The binder, an antibody Fv, covered a mostly helical surface of a helix-turn-helix DNA binding domain protein, where nonpolar side chains lay among acidic and other polar ones. All structures and binding changes described here came from computational prediction, and none was measured at the bench.

Target sequence: MSDTARHPSTQHLLDLFEYEHLPEPLQAVSMPFSTLAHALADQLGDGVEMTVGLRKLLESKDAMVRHAVIQRRARGASE

Starting Fv: VH: EVQLVESGGGLVQPGGSLRLSCAASGFTLRKHFIHWVRQAPGKGLEWVAVVNRLLDQENYADSVKGRFTISADTSKNTAYLQMNSLRAEDTAVYYCSRHGSGSRNYMDYWGQGTLVTVSS VL: DIQMTQSPSSLSASVGDRVTITCRASQDTLGVYAWYQQKPGKAPKLLIYSASILQSGVPSRFSGSRSGTDFTLTISSLQPEDFATYYCQQLNLLRLGSTFGQGTKVEIK

Numbering runs sequentially along each chain. Binder residues are labelled heavy or light, and all others belong to the target.

At the start, heavy Arg30 formed a salt bridge with Glu24, and heavy Lys31 lay against the same glutamate. Heavy Leu54 and Leu55 together covered Glu24, Gln27, Ala28 and Met31. Farther along, light Leu93 rested on Thr35, light Leu30 sat against Ala39 and Leu40, and light Ser50 hydrogen-bonded to Asp42. This design was the first baseline, the running best on which each candidate was built and against which it was judged.

## Candidate 1

The predicted outcome of light S50D and I53V for engagement of the target was a loss. In CDR-L2, light Ser50 had hydrogen-bonded to Asp42, while light Ile53 had grazed Arg6. The candidate could not be placed reliably, so its contacts were unknown. Repulsion between the new aspartate and Asp42 was plausible, but the two replacements were not separated.

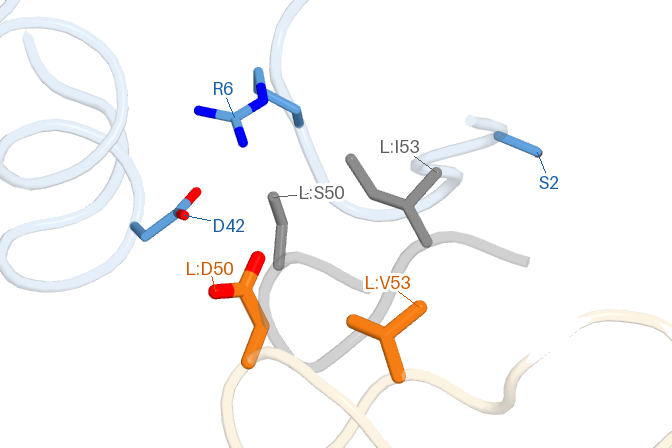
Light S50D and I53V near Ser2, Arg6 and Asp42, with old side chains gray, new ones orange and target residues blue. Dashes in these pictures mark polar contacts in a single prediction; the text follows the consensus of the predictions, so the two can differ.

## Candidate 2

The heavy S101G and light I53R replacements greatly enhanced predicted affinity, and both entered the baseline. In CDR-H3, heavy Ser101 had only brushed Tyr19, whereas the glycine hydrogen-bonded to it through the backbone. Heavy Gly102 gained a backbone hydrogen bond to Thr35 and heavy Ser103 settled against His38, suggesting that a more flexible loop fitted closer.

Light Arg53 formed a salt bridge with Asp42, lay against Thr4 and hydrogen-bonded to its backbone, although it also approached the like-charged Arg6. Neither replacement could be credited alone.

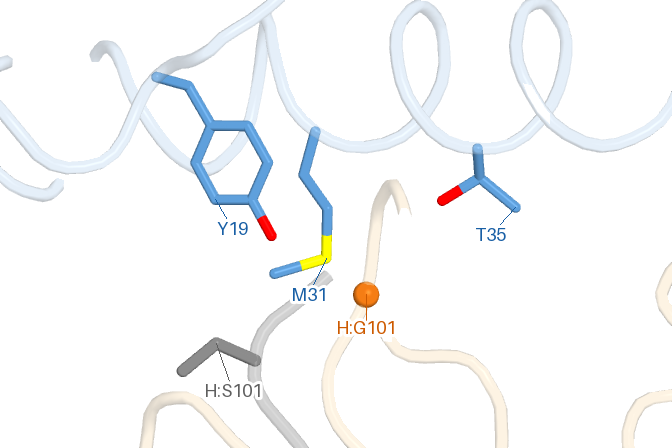
Heavy S101G near Tyr19, Met31 and Thr35, with the old binder laid onto the new pose.

## Candidate 3

Binding was modelled for heavy G101F, which hurt it severely. The phenylalanine reached Met31, but the glycine's backbone hydrogen bond to Tyr19 disappeared. Heavy Leu54 traded Gln27 for Met31, and light Arg53 no longer lay against Thr4. A close backbone approach seemed more valuable here than added nonpolar surface.

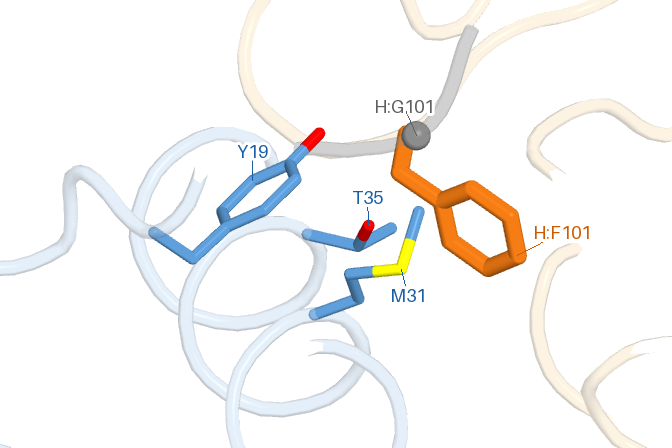
Heavy G101F with Tyr19, Met31 and Thr35.

## Candidate 4

Once light L30Y and S50F were in the sequence, predicted affinity was much lower. In CDR-L1, light Leu30 had rested on Ala39, while the tyrosine only skimmed Leu36, Ala39 and Gln43. Light Phe50 met Asp42 with a ring that could not replace the serine's hydrogen bond, and light Arg53 lost its hold on Thr4. Either aromatic could have been responsible.

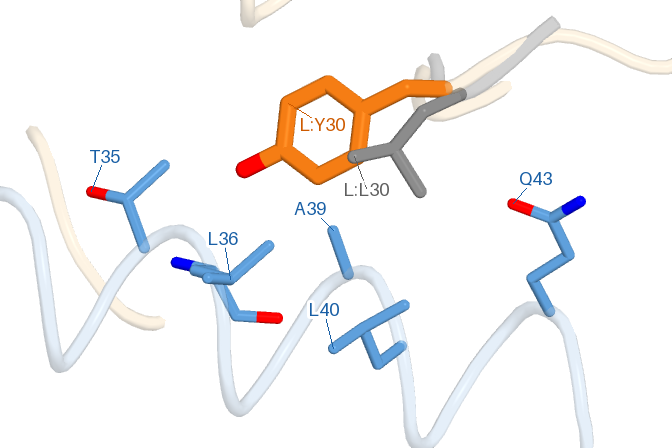
Light L30Y with Thr35, Leu36, Ala39, Leu40 and Gln43.

## Candidate 5

For light L30R alone, the computed outcome was a loss of engagement. The leucine's packing against Ala39 gave way to glancing contacts with Ala39 and Gln43. Heavy Arg104 also lost a salt bridge with Glu20, and light Arg53 let go of Thr4. A long, charged side chain probably suited this largely nonpolar patch poorly.

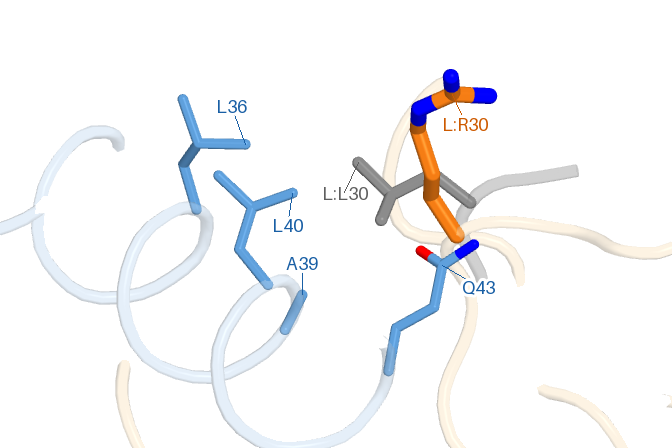
Light L30R with Leu36, Ala39, Leu40 and Gln43.

## Candidate 6

The heavy K31N and light L30P replacements reduced predicted affinity. In CDR-H1, heavy Asn31 hydrogen-bonded to Gln27, where the lysine had lain against Glu24. Light Pro30 contacted Gln43 in place of Ala39. The new hydrogen bond apparently did not make up for the lost packing, though the cost could not be assigned to either chain.

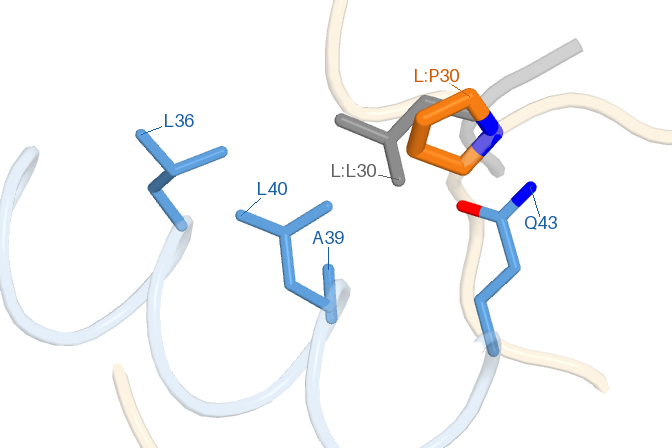
Light L30P with Leu36, Ala39, Leu40 and Gln43.

## Candidate 7

Binding was computed for heavy L54F and R104N, which together weakened it. In CDR-H2, heavy Phe54 kept the leucine's contacts with Glu24, Gln27 and Ala28 and added Met31, while heavy Lys31 gained a hydrogen bond to Gln27. Heavy Asn104, however, found no lasting partner where the arginine had paired with Glu20. Losing that salt bridge may have outweighed the gains.

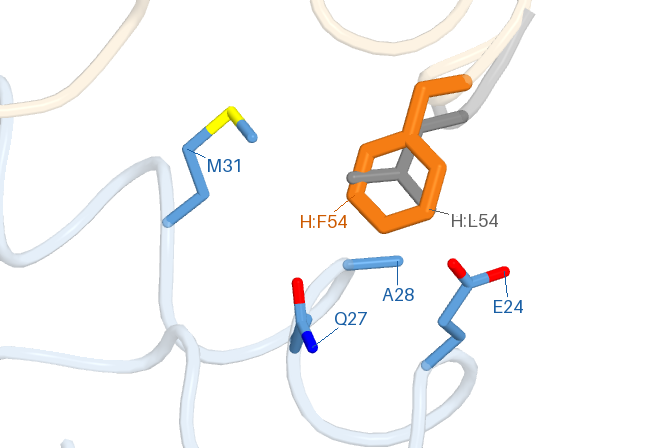
Heavy L54F with Glu24, Gln27, Ala28 and Met31.

## Candidate 8

With heavy N105G and light T29V in place, expected affinity was far lower. Heavy position 105 lost its faint contact with Thr35, and light position 29 remained marginal to Gln43. These small local changes did not explain the result, but the whole pose shifted. It gained some packing on Thr4, Gln27 and Ala39, while losing the hydrogen bonds from heavy Gly102 to Thr35 and light Arg53 to Thr4, along with the salt bridge from heavy Arg104 to Glu20.

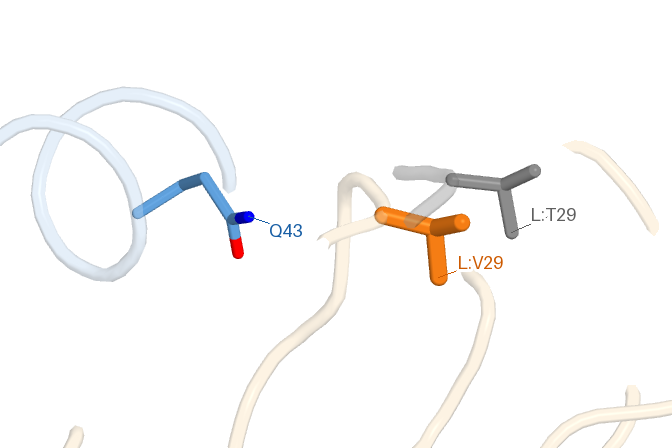
Light T29V with Gln43.

## Candidate 9

The predicted outcome of heavy G102T and light S52L was a large loss. Heavy Thr102 lay against Glu18, giving up the glycine's backbone hydrogen bond to Thr35, while light position 52 still only grazed Thr4. The binder moved, and despite new contacts for heavy Lys31 and Leu54, the salt bridges to Glu20 and Asp42 broke. A branched side chain may have disturbed the shape of CDR-H3, although it was not tried alone.

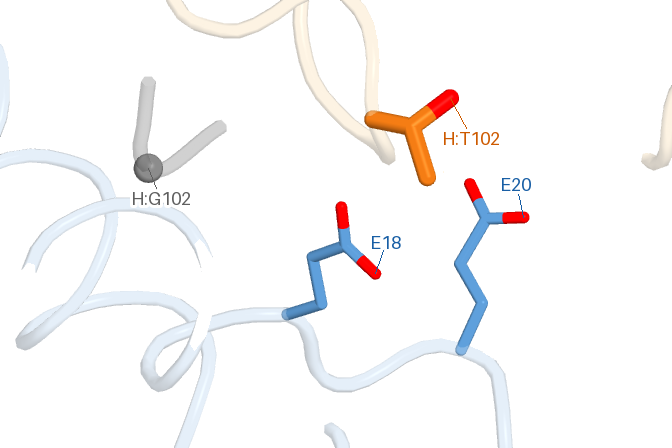
Heavy G102T near Glu18 and Glu20, with the old binder laid onto the new pose.

## Candidate 10

The heavy N105D replacement sharply reduced modelled affinity. Asparagine and aspartate both made only slight contact with Thr35, and elsewhere light Arg53 lost its hydrogen bond and packing with Thr4. Added negative charge may have been unwelcome near an acidic surface, but the local contacts did not account for so large a drop.

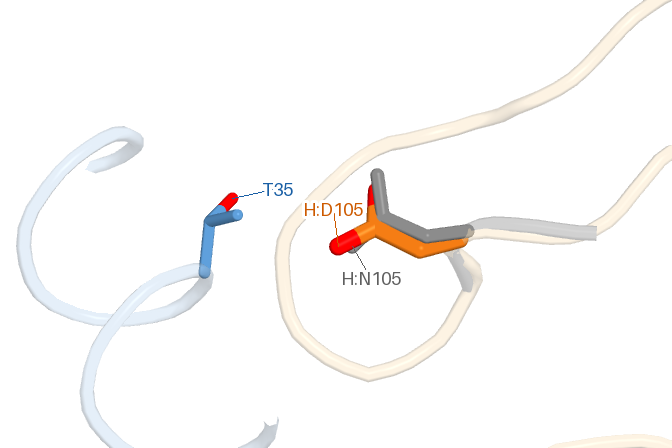
Heavy N105D with Thr35.

## Candidate 11

Binding was modelled for heavy R30N and N105K, which hurt it badly. Heavy Arg30 had formed the salt bridge with Glu24, which a neutral asparagine could not supply, and heavy Asn105 had just reached Thr35. No dependable pose emerged, leaving the new contacts and each replacement's share of the loss unresolved.

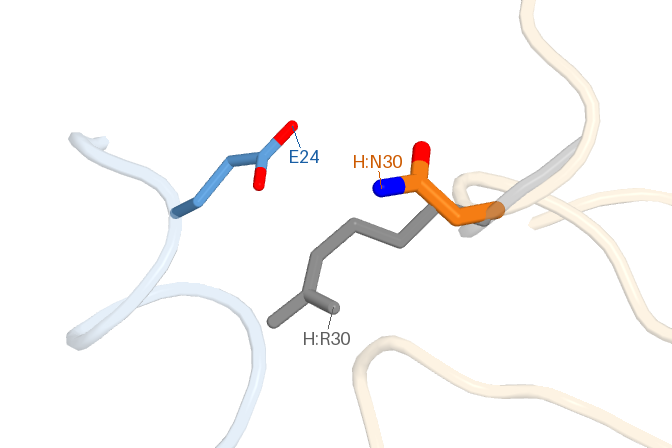
Heavy R30N near Glu24, with the variant laid onto the earlier design's pose.

## Candidate 12

Once light L30I was in the sequence, predicted affinity was about the same, and the baseline kept its leucine. The isoleucine sat against Leu40 and Gln43 instead of Ala39, and light Arg53 lost its packing on Thr4. Set beside the tyrosine, arginine and proline candidates, this suggested a preference for an aliphatic side chain of leucine's size.

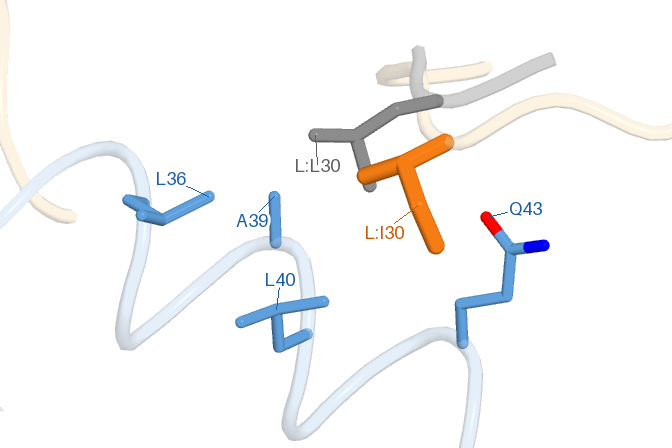
Light L30I with Leu36, Ala39, Leu40 and Gln43.

## Candidate 13

The computed outcome of light S52N and R53Q was weaker engagement. Light Asn52 made fuller contact with Thr4 than the serine had. Light Gln53 avoided the like-charge approach to Arg6, but it only brushed Thr4 and lacked both the hydrogen bond to that residue's backbone and the salt bridge with Asp42. Those polar contacts were plausibly worth more in this baseline than the added packing.

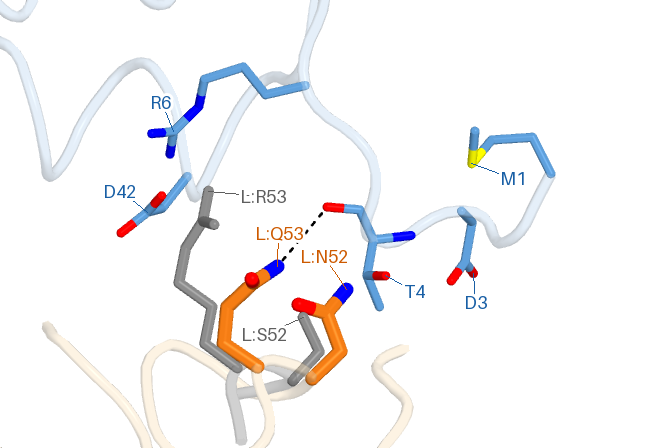
Light R53Q and S52N with Met1, Asp3, Thr4, Arg6 and Asp42.

## Candidate 14

The light V32F replacement enhanced predicted affinity and was carried into the baseline. The valine in CDR-L1 had made no consistent contact, whereas the phenylalanine spread across Thr35, His38 and Ala39. Heavy Ser103 gained a hydrogen bond to Glu18, light Leu30 reached Gln43, and light Leu93 reached Leu36.

The gain came even though light Arg53 lost its contacts with Thr4 and its salt bridge with Asp42. The ring appeared to fill space over the helix that valine was too short to occupy.

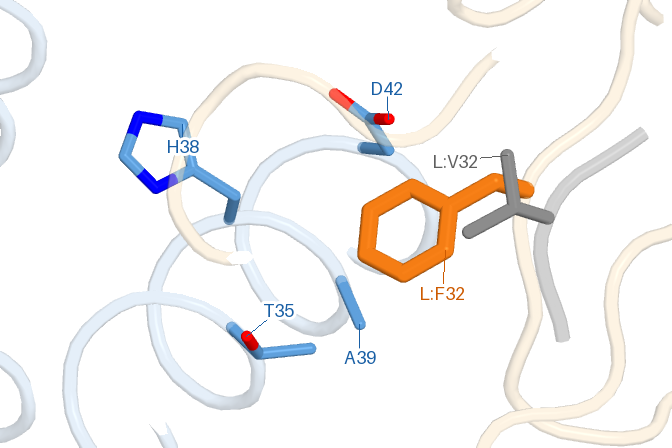
Light V32F with Thr35, His38, Ala39 and Asp42.

## Candidate 15

Binding was computed for heavy L55F and light S50H, which impaired it. Heavy Phe55 retained the leucine's contacts with Ala28 and Met31 and added Pro32, but heavy Phe33 came off Met31 and heavy Leu54 came off Gln27. Light His50 only skimmed His38 and Asp42, without the serine's hydrogen bond. Crowding around Met31, the missing bond, or both could have contributed.

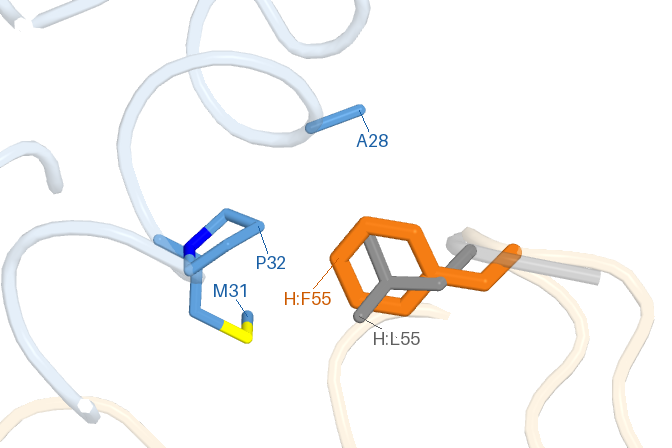
Heavy L55F with Ala28, Met31 and Pro32.

## Candidate 16

Once heavy G100R and light L93V were in the sequence, predicted affinity was higher, and both joined the baseline. Heavy Gly100 had scarcely reached Tyr19 and Met31. The arginine lay along Tyr19, hydrogen-bonded to Tyr19 and Gln27, and formed a salt bridge with Glu20. The backbone hydrogen bond from heavy Gly101 to Tyr19 also appeared again.

In CDR-L3, light Val93 gave up the leucine's packing on Thr35 and Leu36 and only grazed Ala39. The arginine's reach and charge seemed well matched to its polar surroundings, but its contribution was not isolated.

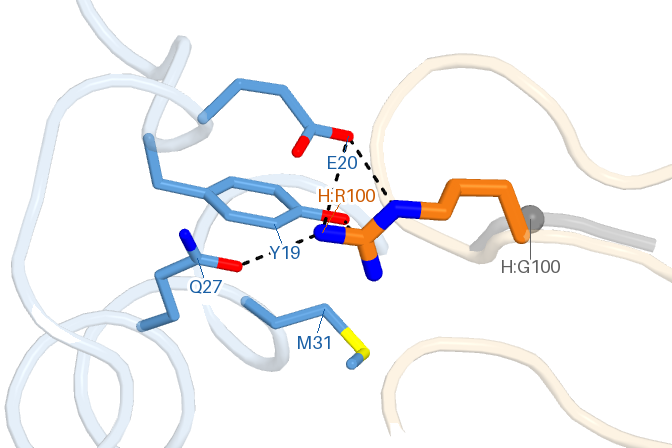
Heavy G100R with Tyr19, Glu20, Gln27 and Met31.

## Candidate 17

The predicted outcome of light F32R for engagement was a loss. The arginine still lay against His38 and Ala39 and added a salt bridge with Asp42, but no longer covered Thr35. Although heavy Arg100 and light Val93 gained some packing, heavy Arg100 lost its hydrogen bond to Tyr19 and heavy Arg104 lost its salt bridge with Glu20. A broad ring seemed to fit this site better than either a short valine or a flexible, charged arginine.

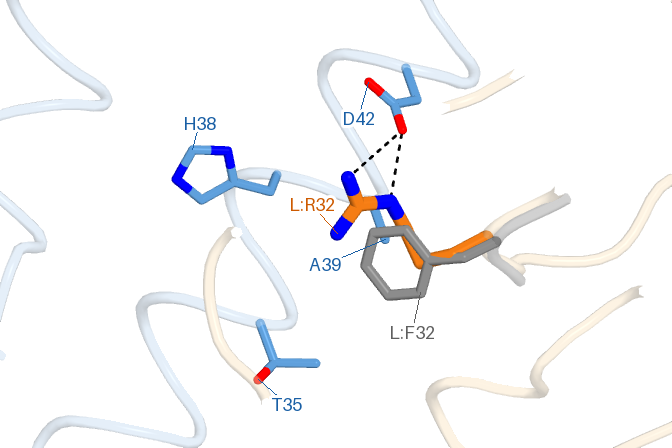
Light F32R with Thr35, His38, Ala39 and Asp42.

## The final design

Candidate 16 was the best overall, carrying heavy G100R and S101G with light V32F, I53R and L93V. Its predicted binding was far better than that of the starting Fv, and its interface was modelled with confidence.

Final Fv: VH: EVQLVESGGGLVQPGGSLRLSCAASGFTLRKHFIHWVRQAPGKGLEWVAVVNRLLDQENYADSVKGRFTISADTSKNTAYLQMNSLRAEDTAVYYCSRHRGGSRNYMDYWGQGTLVTVSS VL: DIQMTQSPSSLSASVGDRVTITCRASQDTLGFYAWYQQKPGKAPKLLIYSASRLQSGVPSRFSGSRSGTDFTLTISSLQPEDFATYYCQQLNVLRLGSTFGQGTKVEIK

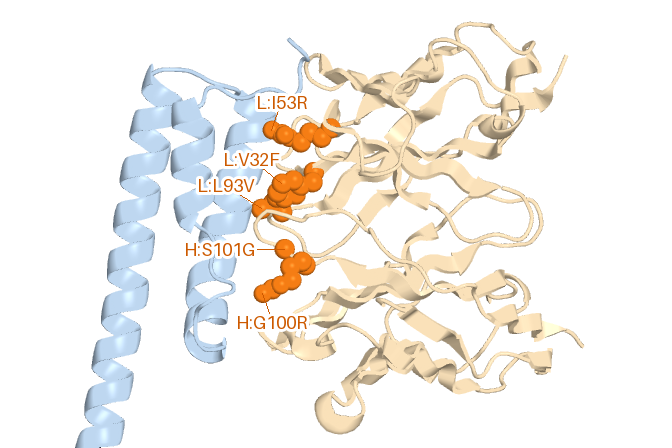
The whole final complex, with the target pale blue, the binder pale orange and side chains that differ from the start as orange spheres.

## What the predictions favored

The predictions favored a CDR-H3 that combined positive charge with an unobstructed backbone. Arginines at heavy 100 and 104 paired with Glu20, glycines at heavy 101 and 102 hydrogen-bonded to Tyr19 and Thr35, and heavy Ser103 met Glu18 and His38. Nearby, heavy Arg30 and Lys31 engaged Glu24, while heavy Phe33, Leu54 and Leu55 supplied nonpolar cover around Ala28 and Met31.

On the light chain, they favored an aromatic ring at position 32 over Thr35, His38 and Ala39, the only gain traced to a single replacement. Leucine or isoleucine suited light 30, and a small hydrogen-bonding serine appeared to suit light 50 beside Asp42. The roles of light Arg53 and Val93 were less certain, since each arrived with another replacement and neither had a firm favorable contact at the end.

The changes to avoid were bulk at heavy 101, arginine at light 30 or 32, and aspartate at heavy 105, where every candidate that replaced the asparagine fared far worse. Paired replacements also cautioned against enlarging heavy 54, 55 or 102, changing light Ser50, or removing heavy Arg30 or Arg104. A new contact often failed to improve predicted binding when it came at the expense of established ones.